Mutating a helical minibinder against MlpB

The target is MlpB, a protein from Bacteroidota. Its site combines a short helix bearing methionine, tyrosine and charged side chains with a neighbouring patch of strands and loops, while a long N-terminal helix lies alongside. The binder has three helices and 90 residues. All structures and outcomes here come from computation, and none has been measured.

Target sequence: MKNSIHLMSSLLIGVALISCNQASKNQENVEKSTIPVESKQPQVEKTEEVFVPVKTYRVGEQVPNDLVCMVNNAFMGKAQIAVPVNGKTYYGCCEMCVYRLNKEENSRMAVDPFSGKKVDKSEAYIVLKKANGEVDYYETEANYHSFTKKM

Starting binder: DSRFRDLYEKFKGEDPRHFIEFLLRNFLRYVREMIELLRRNIREIREAGGKDKRKEIREAIRDFREMIRKHLKLMMEDLMEFFEFLLEAQ

The two are predicted to dock like this:
């Protein structure tokens, strides 16, 4: 069994490389002829999409809940998958995060750095902690400002 | 474990490679999003024009690797627990 785990780890890496290559080939083949989409517009780079403004967030700013993966506690900068649970909404970056948020209550809860109390991530004031995307969760905006004053 | 019951129902009777492929797709999606964040971070370091920008870029890459390693750990836990669940189900 433990030897099988080591073998599975090797297969996992190999499968990832193969899947990425095949996905690229399949996409290229499919885009070739099935959708002559009016390649009239999409050749412009996304920076010219005035209808989808790219907002940058700085360390210490509040980030929108729907741009955060609440399993990794990471600001992703892109809309995440909404996960409704008992009338509240959580967000995750992938299907495994969706499963964790649905089934594990502790994935839905964080600790407020100011009060030391548990806070529900769906109702938290979420702040960008580090440029790599790490976030903190506060029960209220006031708790965040109180925390920064104690610094 | 209730979250693996749903995963078991999704993948029962399937080749175990299908679950591995599923995990890899989820991981690669996370990596792609984190790469975009890293690219923005590096661009901002370069545009700031500081004298320590090489050090700051190395630190940004190190911090990026930490986030990837954290997610990889979660994925490996999911893989291990799923296969143990399969073995117990037999």
């Amino acid at each position: 069994m433990k030897n099988s785990i080591h073998l599975m780890s090797s297969l996992l890496i190999g499968v990832a490389l193969i899947s990425c290559n095949q996905a690229s080939k399949n996409q290229e083949n499919v885009e070739k002829s099935t959708i002559p989409v009016e390649s009239k517009q999409p050749q412009v780079e996304k920076t010219e999409e005035v209808f989808v403004p790219v907002k940058t967030y700085r360390v210490g700013e509040q980030v929108p809940n729907d741009l955060v993966c609440m399993v990794n506690n990471a600001f992703m900068g892109k809309a995440q998958i909404a996960v409704p649970v008992n009338g509240k909404t959580y967000y995750g970056c992938c299907e495994m995060c969706v499963y964790r948020l649905n089934k594990e209550e502790n994935s839905r809860m964080a600790v407020d750095p100011f009060s030391g109390k548990k806070v529900d991530k769906s109702e938290a004031y979420i702040v960008l902690k580090k440029a790599n995307g790490e976030v903190d969760y506060y029960e209220t905006e006031a708790n965040y400002h109180s925390f920064t004053k104690k610094m | 474990d209730s979250r693996f019951r749903d995963l078991y129902e999704k993948f029962k009777g399937e080749d175990p490679r299908h679950f591995i492929e599923f995990l890899l797709r989820n991981f690669l999606r996370y990596v792609r999003e984190m790469i975009e964040l890293l690219r923005r971070n590096i661009r901002e370091i370069r545009e700031a024009g500081g004298k320590d920008k090489r050090k700051e870029i190395r630190e940004a890459i190190r911090d990026f690797r930490e986030m990837i390693r954290k997610h990889l750990k979660l994925m490996m836990e999911d893989l291990m627990e799923f296969f143990e669940f399969l073995l117990e189900a037999q």

The first design makes Y30→L in binder helix 2, and predicted affinity falls sharply. The tyrosine rests against target N72 and M76; with leucine, the binder has no reliable modelled placement. A shorter, branched side chain probably cannot fill the space that the flat ring occupies.

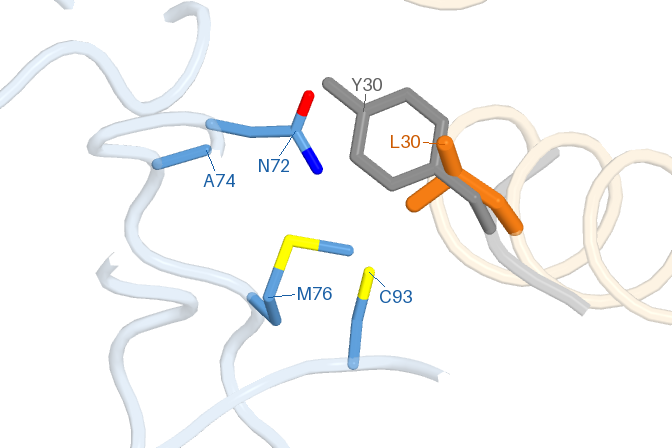
Y30→L on the earlier pose, with the old side chain gray, the new one orange, and target N72, A74, M76 and C93 blue. These views use one predicted model apiece and draw its polar contacts as dashes; the discussion ignores those that don't recur across predictions.

With R3→F in helix 1 and F83→Y in helix 3, predicted binding is reduced. Binder R3 pairs with target E104 but sits near the like-charged R100. Phenylalanine gives up both the salt bridge and the repulsion, lying against target M96, Y99, R100 and K103. Y83 reaches target I5 and the binder shifts, so neither mutation can be singled out.

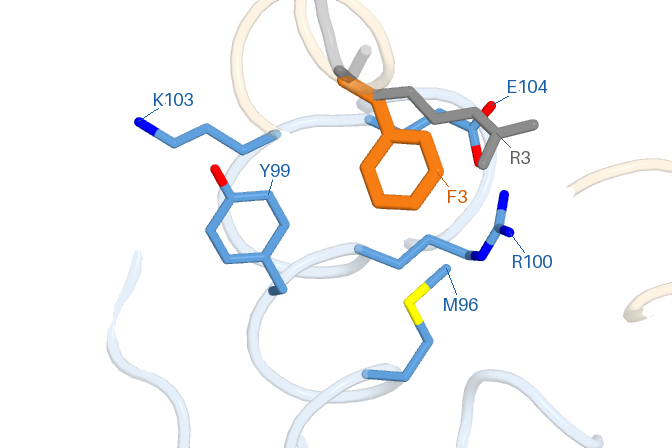
R3→F beside target M96, Y99, R100, K103 and E104, overlaid on the new pose.

E33→Q, in helix 2, is expected to enhance affinity. Glutamine keeps the glutamate's packing against target M76 and K78 and adds a hydrogen bond to Q80. An amide can donate hydrogen bonds and is cheaper to bury than a carboxylate, which may explain the gain. Further along, binder N41 now bonds to the backbone of target A131. This becomes the running best.

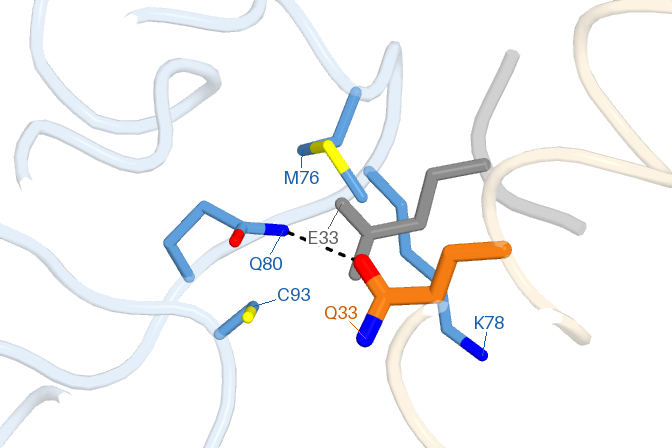
E33→Q with target M76, K78, Q80 and C93.

Combining R3→F, Y30→F and M67→E makes predicted binding weaker. The pose moves, with F3 against the target's M96 helix, and F30 retains the tyrosine's contacts without a hydroxyl. In helix 3, M67 had packed against target A74, N132 and E134; glutamate loses that fit and brings a negative charge close to E134. It is the likeliest culprit, though not tested alone.

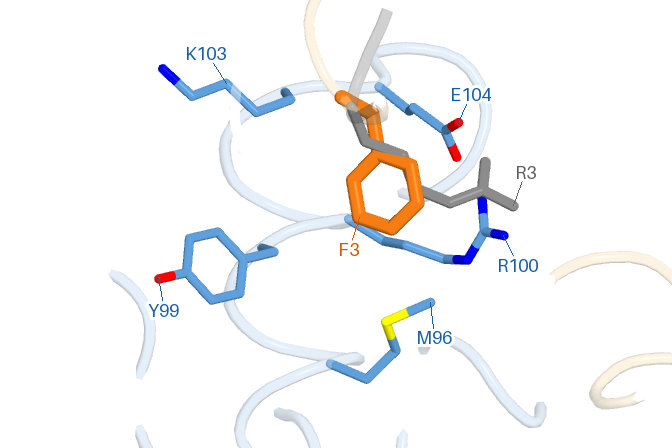
R3→F beside target M96, Y99, R100, K103 and E104, overlaid on the new pose.

Next come S2→E, D6→W and R69→Y, and predicted affinity falls. Tryptophan still lies on target Y99 but cannot make the aspartate's salt bridge to K103, and binder L7 and L23 lose their contacts with target Y99 and M96, respectively. E2 only grazes the surface. Y69 settles against target S9, apparently too little to compensate.

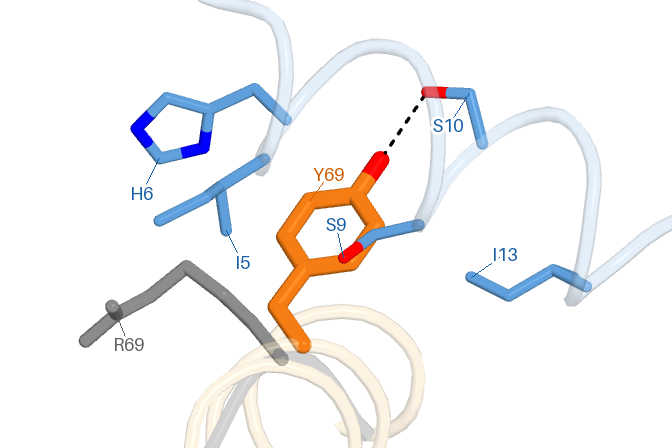
R69→Y with target I5, H6, S9, S10 and I13.

The helix 2 pair F22→Q and E36→D gives much weaker predicted binding. The phenylalanine covers target E95 and M96, whereas glutamine merely brushes E95. The binder shifts, and its N26 loses its hydrogen bonds to the backbone of those same residues. Position 36 had little contact to lose, so removing the ring is the more plausible cause.

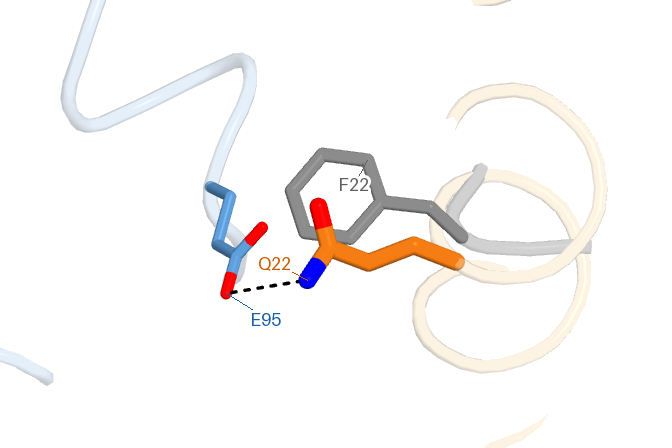
F22→Q with target E95, overlaid on the new pose.

F64→Y, L72→G and L74→E, all in helix 3, are expected to reduce affinity greatly. Binder F64 had contacted target I13, L72 had contacted M8 and S9, and L74 had skirted V71, N72 and R100. No dependable pose remains to inspect. Glycine can destabilize a helix and glutamate is costly to bury, so the binder's own fold may suffer.

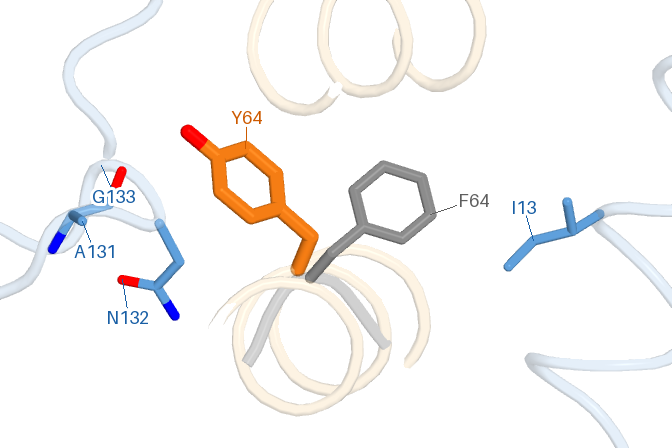
F64→Y on the earlier pose, with target I13, A131, N132 and G133.

With M80→R in helix 3, predicted binding is essentially unchanged. Neither side chain makes lasting contact with the target, and the running best stands.

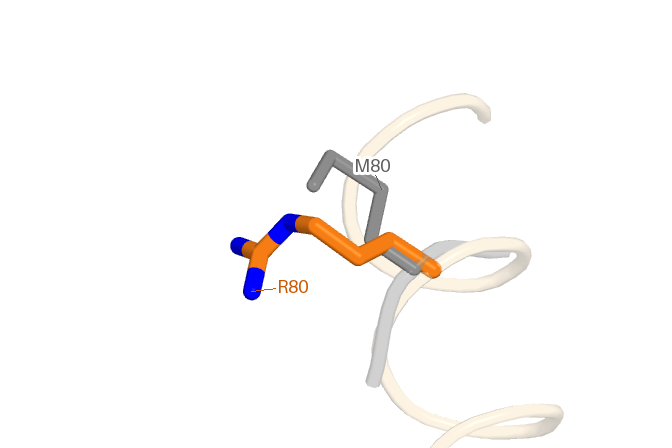
M80→R, with no target residue near enough to draw.

For R3→F, E81→G and F83→R together, predicted affinity rises. F3 again replaces a charged arginine with a ring that lies across target M96, Y99, R100 and E104. As the pose adjusts, binder K10 meets target Y99 and binder L74 meets R100. Neither G81 nor R83 holds a steady contact here. Since R3→F also appears in two losing designs, its value may depend on its companions. All three mutations enter the running best.

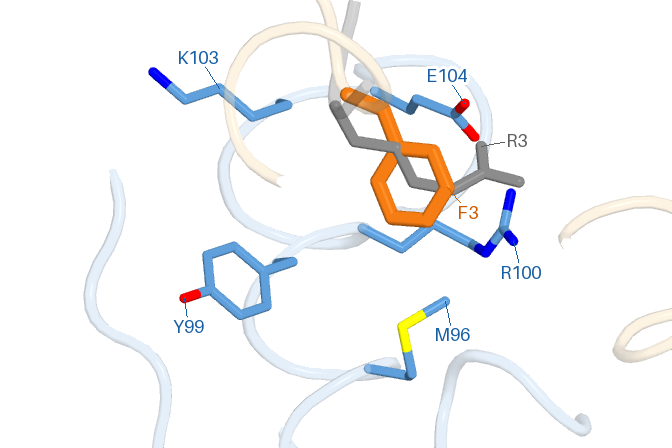
R3→F beside target M96, Y99, R100, K103 and E104, overlaid on the new pose.

Repeating M80→R on this new background leaves predicted affinity about where it was. The position still stays clear of the target, and methionine is retained.

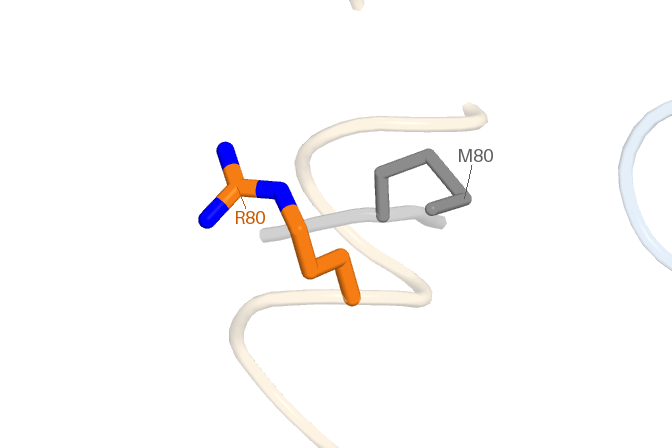
M80→R, again with no target residue in range.

When N26→S, Y30→N and K70→H are made together, predicted binding is greatly reduced. Serine keeps the hydrogen bond to the backbone of target M96 but loses the one to E95. N30 bonds to target N72 yet leaves M76 uncovered, and H70 gives up the lysine's salt bridge to target E134. The binder shifts, and a new salt bridge from its R25 to target E95 does not appear to offset these losses.

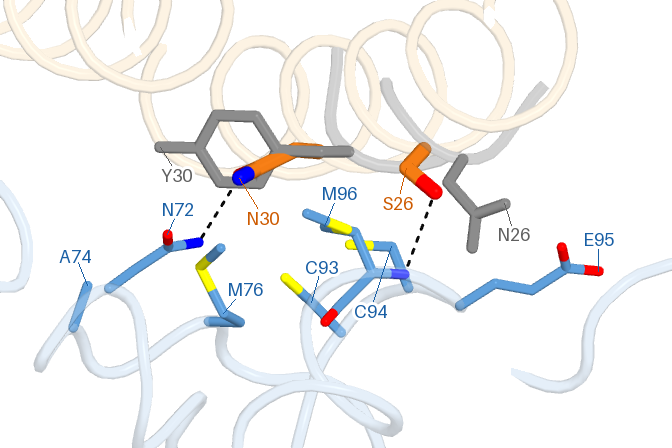
N26→S and Y30→N with target N72, M76, C93, C94, E95 and M96.

Predicted affinity also falls steeply with K10→T and M67→Q. In helix 1, the long lysine pairs with target E95 and lies along Y99, while threonine scarcely reaches Y99. Glutamine at 67 is uncharged, yet only skims target A74, N132 and E134, suggesting that this spot prefers methionine's nonpolar surface. Either loss could contribute.

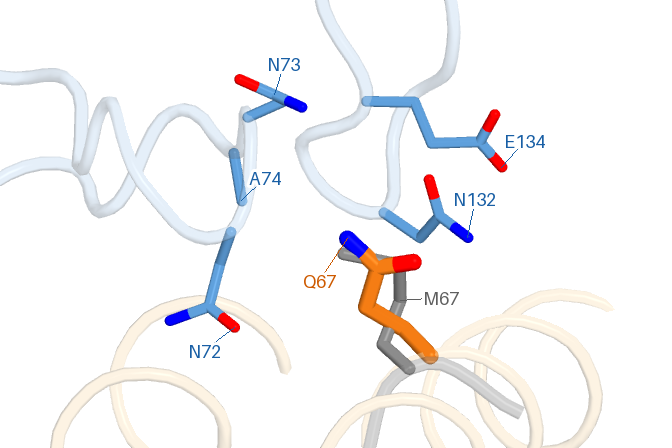
M67→Q with target N72, A74, N132 and E134.

The design carrying D6→E and L28→R has stronger predicted binding. E6 stays against target Y99 and K103, although the salt bridge to K103 disappears, and position 28 makes no stable contact before or after. The gains lie elsewhere: binder S2 and R40 hydrogen-bond to the backbone of target K103 and M76, respectively, and binder K10 bonds to Y99. The mutated residues' own contacts do not explain the result. Both mutations are carried into the running best.

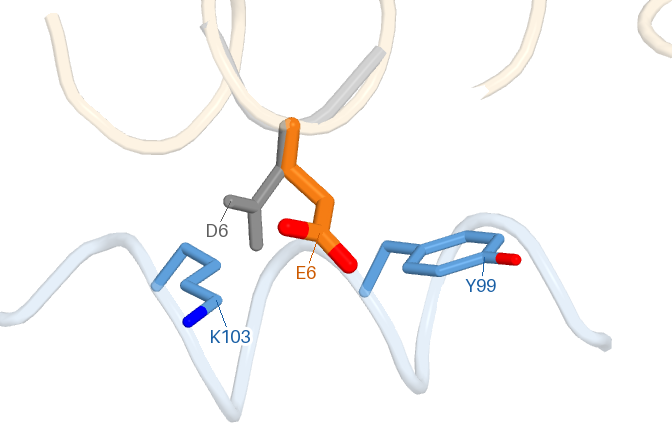
D6→E with target Y99 and K103, overlaid on the new pose.

E36→W, R46→L and M67→Q are expected to reduce affinity. Binder E36 by now forms a salt bridge with target K78, which tryptophan exchanges for packing on G77 and K78. Position 46 is marginal with either side chain. Q67 keeps target N132 but lets go of A74 and E134, again fitting less fully than methionine.

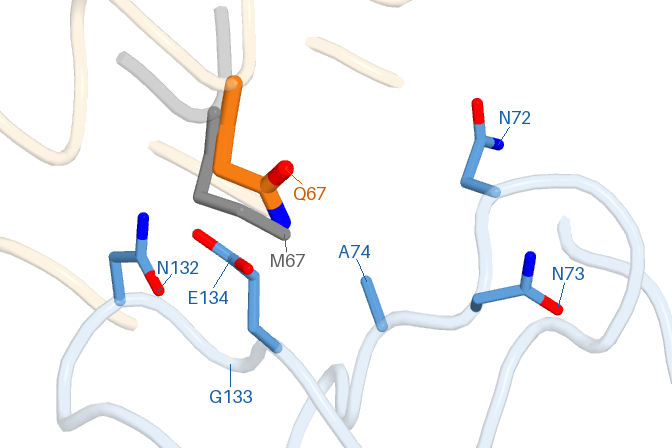
M67→Q with target N72, A74, N132 and E134.

After L74→Y alone, predicted binding is weaker. Leucine lightly touches target V71, N72 and R100, and tyrosine grazes only N72. One helical turn away, binder K70 loses its salt bridge to target E134, so the larger ring may disturb how helix 3 sits.

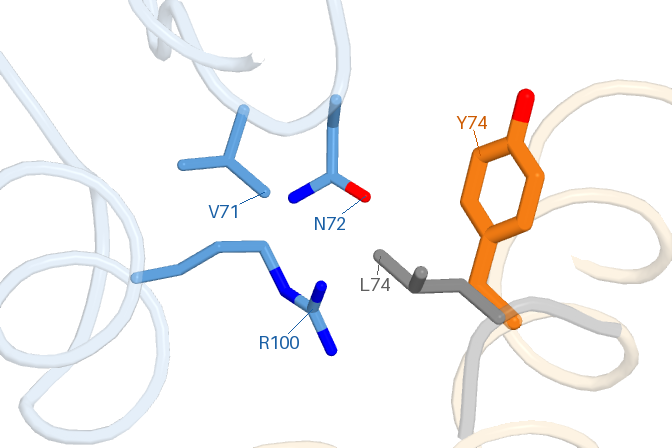
L74→Y with target V71, N72 and R100.

With I20→K, E36→I and D78→S, predicted affinity falls a long way. Lysine abandons the isoleucine's nonpolar contact with target L11, and I36 cannot pair with target K78. Binder D78 had touched target M96 and formed a salt bridge with R100; serine offers only a hydrogen bond to R100. The pose shifts, and binder P16 and L24 lose contacts on the target's N-terminal helix. The damage may well be shared.

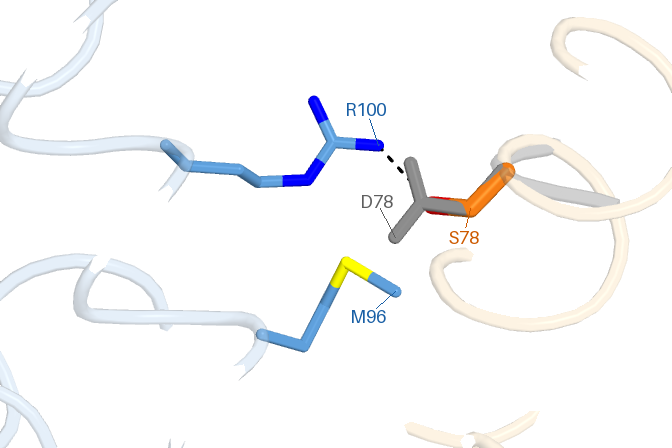
D78→S with target M96 and R100, overlaid on the new pose.

The best design overall carries R3→F, D6→E, L28→R, E33→Q, E81→G and F83→R. Its predicted binding is much stronger than that of the starting binder, and its interface is modelled confidently. In this model, binder R83 does reach the target, touching I5 and hydrogen-bonding to S9.

Final binder: DSFFRELYEKFKGEDPRHFIEFLLRNFRRYVRQMIELLRRNIREIREAGGKDKRKEIREAIRDFREMIRKHLKLMMEDLMGFREFLLEAQ

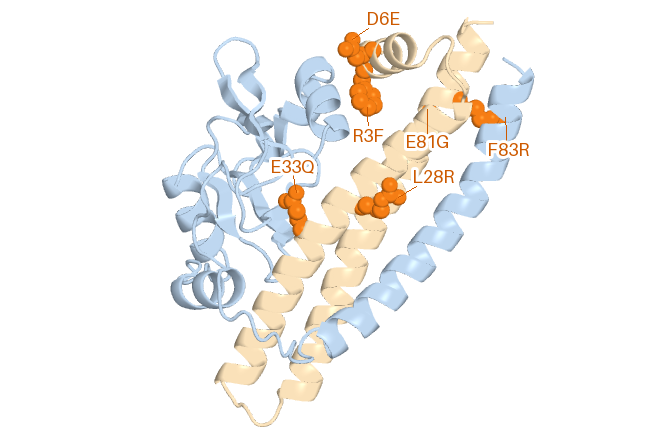
The final complex, with the target pale blue, the binder pale orange and the mutated side chains as orange spheres.

The predictions favor a binder whose second helix spans the site: an aromatic ring at 22 over target E95 and M96, asparagine at 26 bonding to their backbone, a ring at 30 against N72 and M76, and glutamine at 33 reaching Q80. The evidence is cleanest at 30 and 33, which were each mutated alone. They also favor methionine at binder 67 against target A74, N132 and E134, leucine over tyrosine at 74, and nonpolar side chains at 20 and 72 facing the target's N-terminal helix. Phenylalanine at 3 fits against target M96 and Y99, though its benefit is never isolated.

Around this packing, the preferred models match charges: binder K10 with target E95, E36 with K78, K70 with E134, and D78 with R100. Binder position 80 is indifferent to the swap tried. The changes to avoid, judging mostly from combined mutations, are shrinking the rings at 22 and 30, putting polar or acidic groups at 67, placing glycine or charge at the nonpolar positions 72, 74 and 20, and removing those salt bridges.